User: A tyrosine sits among the charged and hydrophobic strand residues of this site on a bacterial SHSP (small heat shock protein) domain-containing protein. I have a nanobody aimed at it.

Target: MEKTKLVPPVDVYETGDKYILVLDMPGADKEKIEVTAENEKLTVKGTAAVVSEEWTPLSSEFALGDYFREFTIGHKIDQEKIDAKYDNGVLTVELGKSELAKPRKIEVKLN

Starting nanobody: DVQLVESGGGLVQPGGSLRLSCAASESILSLGLIAWYRQGPGEQRELVAVIFSDDSIIYADSVKGRFTISRDNAKNMVYLLMSNLRPEDTAVYYCNRTRRAPWGQGTQVTVSS

Predicted starting complex, target first:
């Protein structure tokens, strides 16, 4: 059985030190929202909570949807500076910009 | 649910000022952002300004230097101070957390001589 895939709409903002993604994910179960960054991809997943109705439907089948959105993130994003907050149907993901080119000293070890 | 209610609109002369208010039904510290949008006659709704929970701010180019967004966490209010108003600023102004439905009733700003 194939579940409905929901592609959340997104607003993208940029400041001097970060990008901010604002995704509409109404009705998502906040405990099942996943935001992962791996291999230059940011993946947002969520599961719509079961529709809570005051009346019981006669059908045992509910329309269930999984939120899914994938973004390509480049080396300009510091994957250690990613934060996410979900409130009232809106997921906000902040992507910190990386600091370019901090030189690293290489120690020469002598025994 | 978070309810956002706009107020403070009115009729003002070109060059004048108004302060719009966005009242939130719960703590604005728990929200990721609140933004102001506007929709002029026959126009699409457009972003005016946004304030994020860390006090980062973005303005549309058309209002930079003239409008100031701010917030008062104790009162759960976000403000838009509009200065040096022009006829093209005439619009219904909305506050929202996204650029999509649902929208509040908005507050009308009319700039006319």
């Amino acid at each position: 059985m194939e579940k409905t895939k929901l592609v959340p709409p997104v607003d993208v903002y940029e400041t001097g030190d970060k990008y901010i993604l604002v995704l509409d994910m109404p009705g998502a179960d906040k405990e099942k929202i996943e935001v992962t960054a791996e291999n230059e991809k940011l993946t947002v997943k969520g599961t719509a909570a079961v529709v809570s109705e005051e009346w019981t439907p006669l059908s045992s089948e509910f329309a269930l949807g999984d939120y899914f959105r994938e973004f390509t993130i480049g080396h300009k994003i510091d994957q250690e500076k990613i934060d996410a907050k979900y409130d009232n149907g809106v997921l906000t993901v902040e992507l910190g910009k990386s600091e370019l080119a901090k030189p690293r000293k290489i120690e020469v070890k002598l025994n | 649910d978070v309810q956002l209610v706009e107020s403070g609109g009115g009729l003002v002369q070109p060059g004048g000022s108004l302060r719009l208010s966005c009242a939130a039904s719960e703590s604005i510290l728990s929200l990721g952002l609140i933004a102001w949008y506007r929709q002029g006659p026959g126009e699409q709704r457009e972003l005016v300004a946004v304030i994020f929970s860390d006090d980062s701010i973005i303005y549309a180019d058309s209002v930079k230097g003239r409008f100031t967004i701010s917030r008062d966490n104790a009162k759960n209010m976000v403000y838009l101070l509009m200065s040096n108003l022009r006829p093209e600023d005439t619009a219904v102004y909305y506050c929202n957390r996204t650029r999509r439905a649902p929208w509040g009733q908005g507050t009308q700003v009319t700039v006319s001589s």

How does it sit?

Advisor: Every structure and binding verdict here comes from computation, not experiment. Numbering is sequential along each chain, not an antibody scheme. The nanobody's CDR2 covers that tyrosine, target Y13, and nearby I20. CDR1 reaches target V22 and N88, while CDR3 meets D11, D24 and V90.

User: What does the nanobody substitution R100W do?

Advisor: It makes a better predicted binder and is kept. In CDR3, R100 lies against target P9 and forms salt bridges with D11 and D24. Tryptophan instead packs across P9, V10, D11 and D24. Broad coverage by its ring seems worth more than the charge pairs.

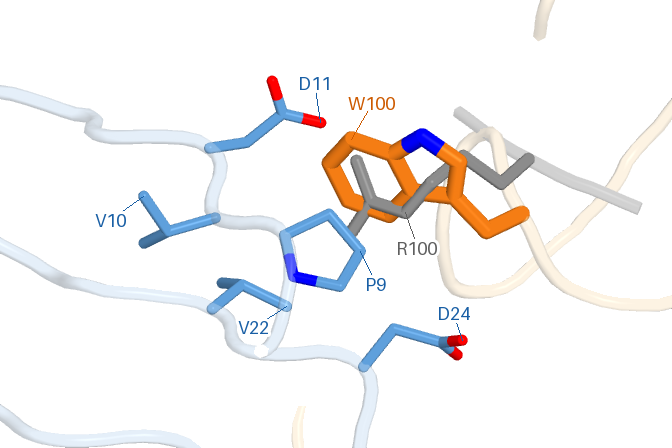
R100W beside target P9, V10, D11 and D24, with the old side chain gray, the new one orange and the target blue. Throughout, dashed lines are the polar contacts of just the one model drawn; the description keeps to bonds found in a majority of the models.

User: Adding S56D+A101S?

Advisor: Predicted binding improves again, and both carry forward. In CDR2, S56 only grazes target T15 and K18, whereas aspartate rests on T15 and pairs with K18, despite acidic D17 nearby. CDR3 position 101 stays peripheral, and the nanobody's G32 gains a backbone hydrogen bond to target D87. The salt bridge plausibly helps, but neither substitution is tested alone.

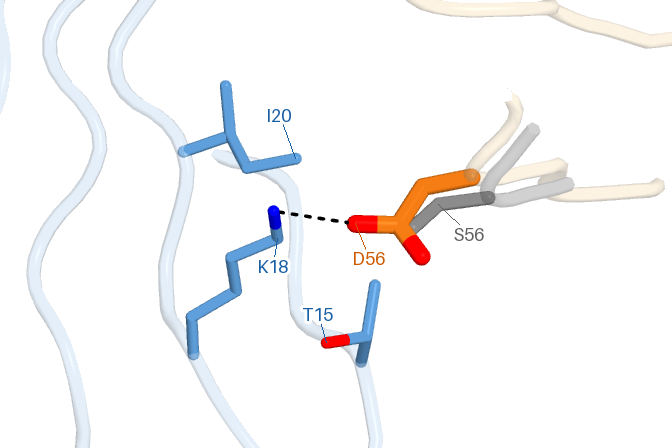
S56D with target T15, K18 and I20.

User: G32E+T98V?

Advisor: The result is a far poorer predicted binder, in a different pose. CDR1's G32 loses its bond to target D87, and CDR3's T98 its packing on V90; neither replacement finds a steady partner. A bulkier residue may not fit at 32, though either change could be responsible.

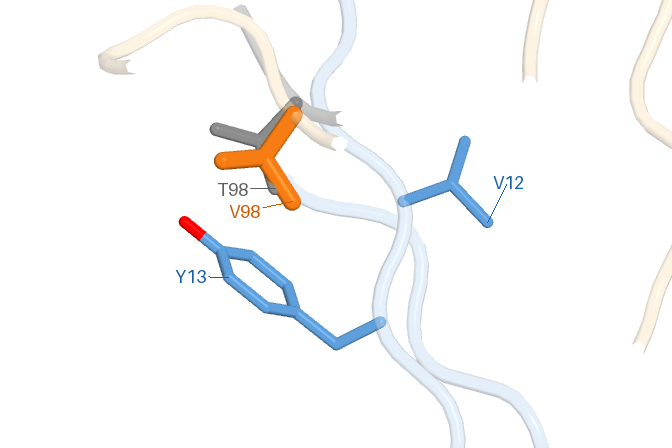
T98V near target V12 and Y13, with the old binder laid onto the new pose.

User: How about F52L+I58R in CDR2?

Advisor: This variant is a much poorer predicted binder, with no reliable placement. F52 normally rests on target Y13 and I20, and I58 on Y13 and T15. Removing a ring and adding a charge together probably spoil this hydrophobic cluster.

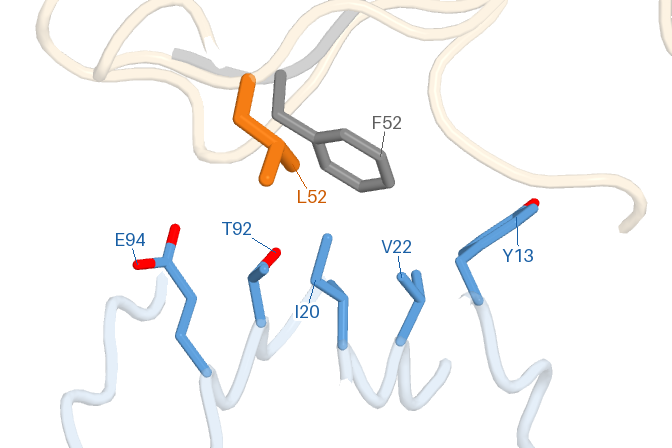
F52L with target Y13, I20 and V22.

User: And F52V alone?

Advisor: It is a poorer predicted binder. Valine keeps target I20 but no longer reaches Y13, and the nanobody's D54 loses its salt bridge to K18. Phenylalanine's size apparently lets it span the patch.

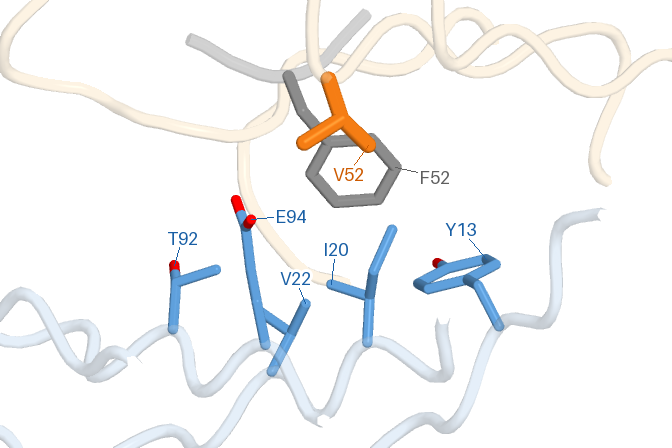
F52V with target Y13, I20 and V22.

User: F52Y+S101D?

Advisor: Predicted binding is far poorer, and the pose is uncertain. Tyrosine brings a hydroxyl to the ring that covers target Y13 and I20, while aspartate puts negative charge where S101 brushes target D24. Either might be unwelcome, but no dependable contacts settle it.

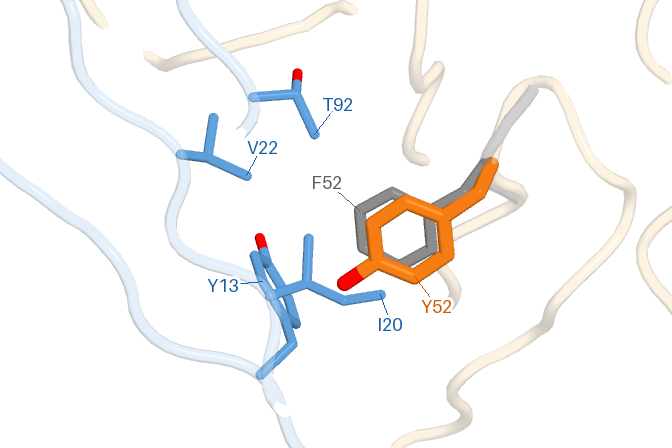
F52Y near target Y13 and I20, with the variant laid onto the earlier design's pose.

User: What comes of L29A+D54Q?

Advisor: A better predicted binder, which becomes the best design so far. CDR1 position 29 keeps its backbone hydrogen bond to target K85, and neighbouring S30 adds another. In CDR2, glutamine gives up D54's salt bridge with target K18 but removes a negative charge near E94, while the nanobody's D56 settles onto K18 and I20. Less repulsion or a closer CDR1 fit could explain the gain.

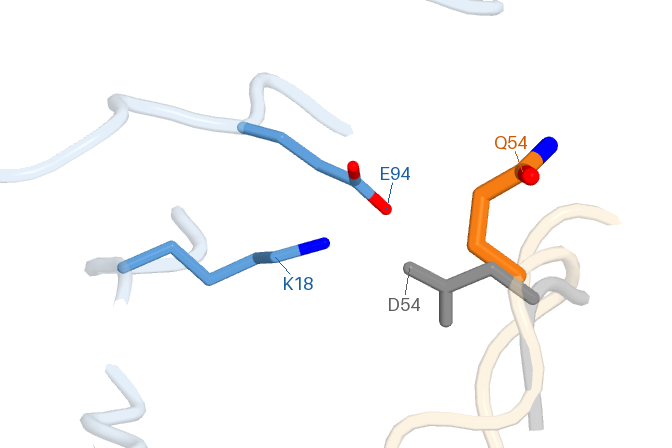
D54Q with target K18 and E94.

User: E26L+L31N in CDR1?

Advisor: Together they give a poorer predicted binder. E26 only skims target N88, and leucine there holds nothing steadily. Position 31 remains loosely near target K85 and D87. However, the backbone bonds from the nanobody's A29 and G32 disappear, suggesting a shifted loop.

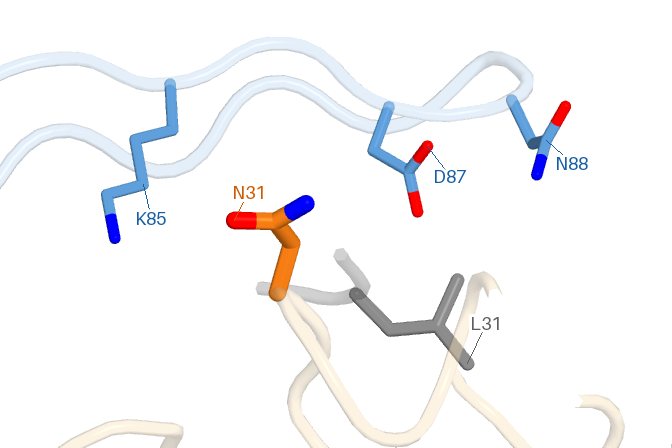
L31N with target K85, D87 and N88.

User: S53N+Q54G?

Advisor: Predicted binding is about the same, so neither is adopted. CDR2 position 53 just brushes target K85 either way, and glycine drops Q54's faint contact with E94. These side chains seem to contribute little, and a few losses elsewhere, including the nanobody's A29 bond, are tolerated.

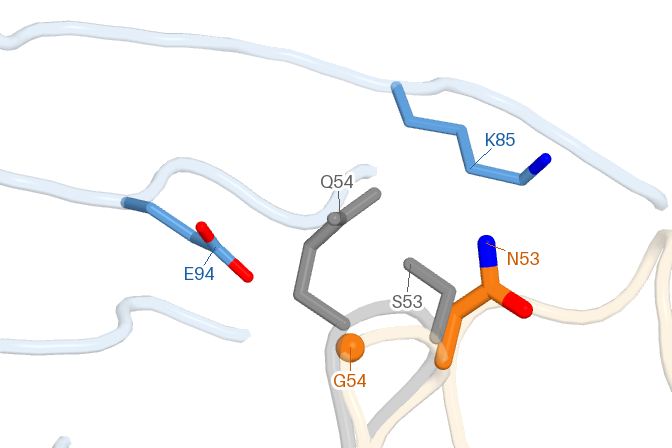
S53N+Q54G with target K85 and E94.

User: What does this round's R97S do in CDR3?

Advisor: It yields a far poorer predicted binder. In the best design so far, R97 forms a salt bridge with target D87 and lies along V90. Serine offers a hydrogen bond to N88 instead, and the nanobody's G32 and V50 lose their contacts. Arginine's reach and charge probably anchor this side.

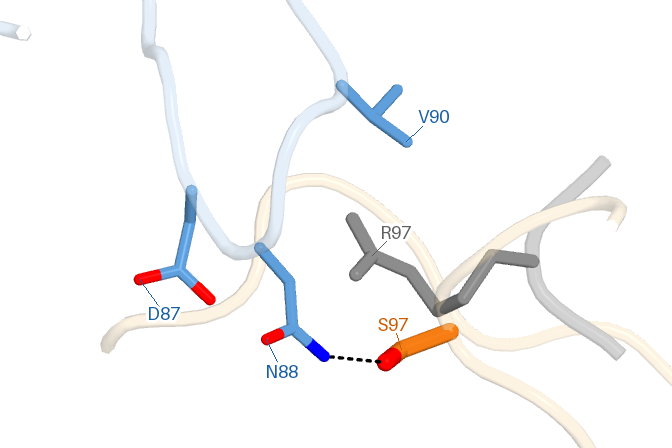
R97S with target D87, N88 and V90.

User: G32P+W100R?

Advisor: Here the predicted binder is much poorer. Proline, which lacks a backbone NH, leans on target K85 and D87 without G32's hydrogen bond, and the nanobody's A29 and S30 lose theirs. Arginine pairs with target D24 but leaves P9, V10 and D11 for P26, N88 and G89. Both changes may contribute.

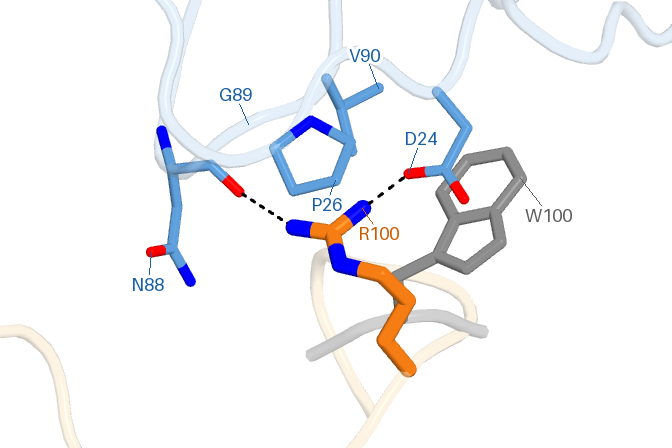
W100R near target D24, P26 and N88, with the old binder laid onto the new pose.

User: V50W+W100K?

Advisor: This is a far poorer predicted binder, lacking any trustworthy pose. CDR2's V50 already touches target Y13, so tryptophan may overcrowd it. Lysine at 100, meanwhile, has no ring to spread over target P9 and V10.

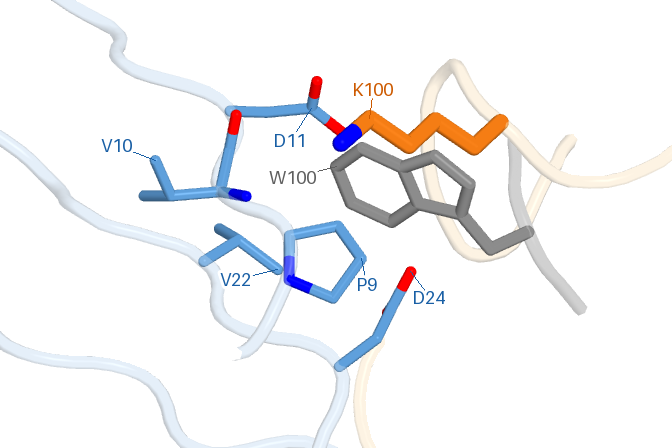
W100K with target P9, V10, D11 and D24.

User: Q54D+W100N?

Advisor: The pair leaves a much poorer predicted binder. Aspartate regains the salt bridge to target K18, along with the like charge near E94. Asparagine packs and hydrogen bonds at target D24 but abandons P9, V10 and D11. The added polar contacts apparently cannot replace that coverage.

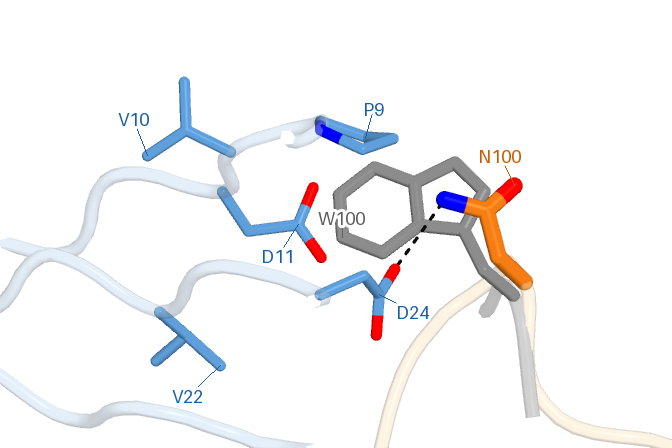
W100N with target P9, V10, D11 and D24.

User: G32H+W100E?

Advisor: Predicted binding is far poorer. Histidine presses on target K85 and D87 in place of G32's hydrogen bond, and the nanobody's A29 and S30 bonds vanish. Glutamate touches target P9 and D24, but loses V10 and D11 and probably repels D24.

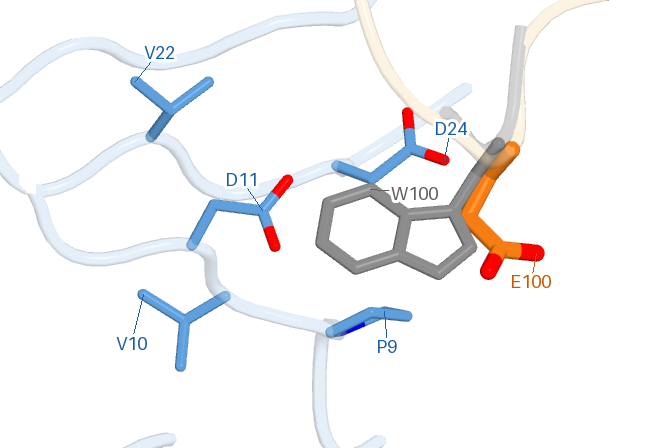
W100E with target P9, V10, D11 and D24.

User: D56S+W100R?

Advisor: Restoring these starting residues produces a much poorer predicted binder. Serine surrenders the salt bridge to target K18 and the packing on T15 and I20. Arginine recovers its pairings with target D11 and D24 but misses V10. That fits tryptophan's earlier advantage, though D56's share remains unclear.

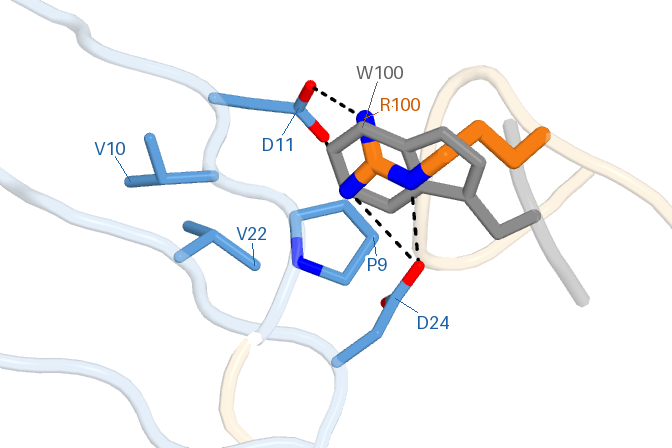
W100R with target P9, V10, D11 and D24.

User: R99N?

Advisor: That single substitution makes a far poorer predicted binder. CDR3's R99 packs against target D11 and forms a salt bridge with it. Shorter, neutral asparagine merely grazes Y13 in a changed pose, so the charge pair likely helps orient the nanobody.

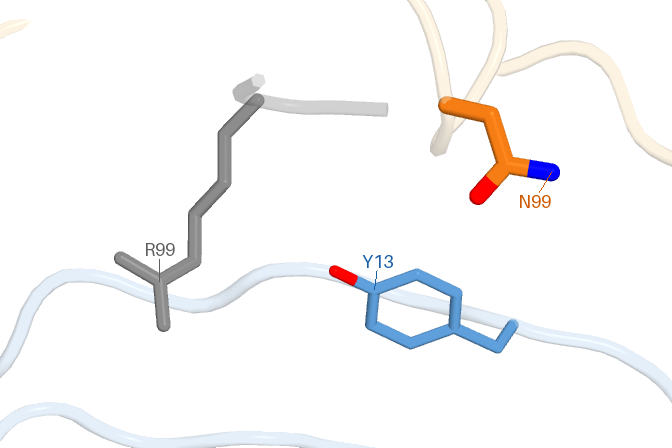
R99N near target Y13, with the old binder laid onto the new pose.

User: L31R?

Advisor: The variant is a poorer predicted binder. L31 lightly contacts target K85, D87 and N88; arginine stays near K85 and D87 without forming a salt bridge. As with E26L+L31N, the nanobody's A29 and G32 lose their backbone bonds, hinting that leucine supports CDR1's shape.

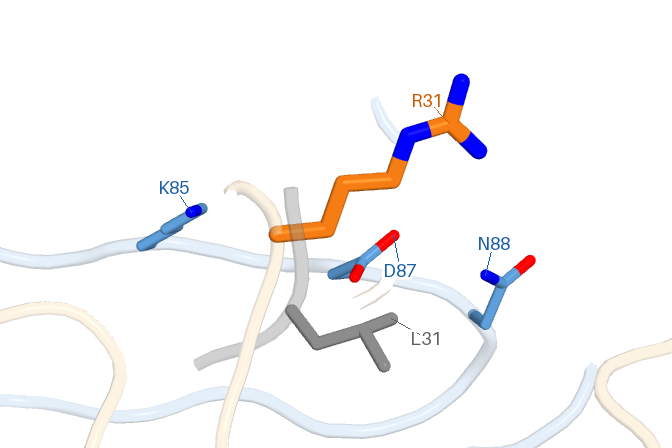
L31R with target K85, D87 and N88.

User: Which design comes out best overall?

Advisor: The one carrying L29A+D54Q+S56D+R100W+A101S. It is a far better predicted binder than the start, with a confidently modelled interface.

Final nanobody: DVQLVESGGGLVQPGGSLRLSCAASESIASLGLIAWYRQGPGEQRELVAVIFSQDDIIYADSVKGRFTISRDNAKNMVYLLMSNLRPEDTAVYYCNRTRWSPWGQGTQVTVSS

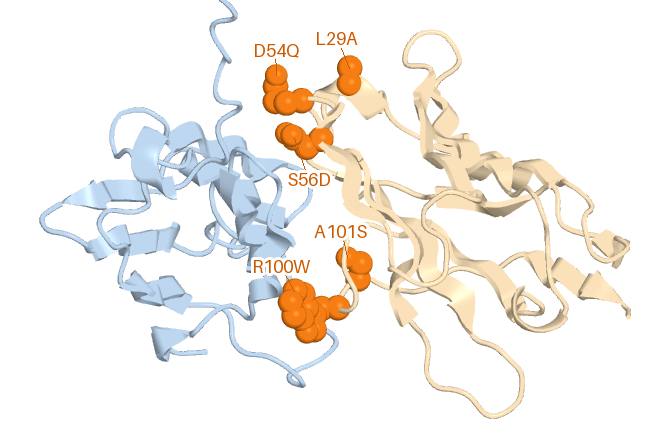
The final complex, with the target pale blue, the binder pale orange and side chains that differ from the start as orange spheres.

User: So what does this target want?

Advisor: The predictions favor tryptophan at nanobody position 100, spread over target P9, V10, D11 and D24, and arginines at 97 and 99, paired with target D87 and D11. Around target Y13 and I20 they favor phenylalanine at 52, flanked by the nanobody's aliphatic V50 and I58.

CDR1 does best with leucine at 31 and its backbone bonded to target K85 and D87. Glycine at 32, aspartate at 56 facing target K18, and a neutral residue at 54 near target E94 also look favorable, though that evidence comes from paired substitutions.

The predictions argue against shrinking the nanobody's F52, replacing R97 or R99 with short neutral residues, disturbing CDR1's backbone bonds, or trading W100 for a charged or small polar side chain, even one that gains a salt bridge.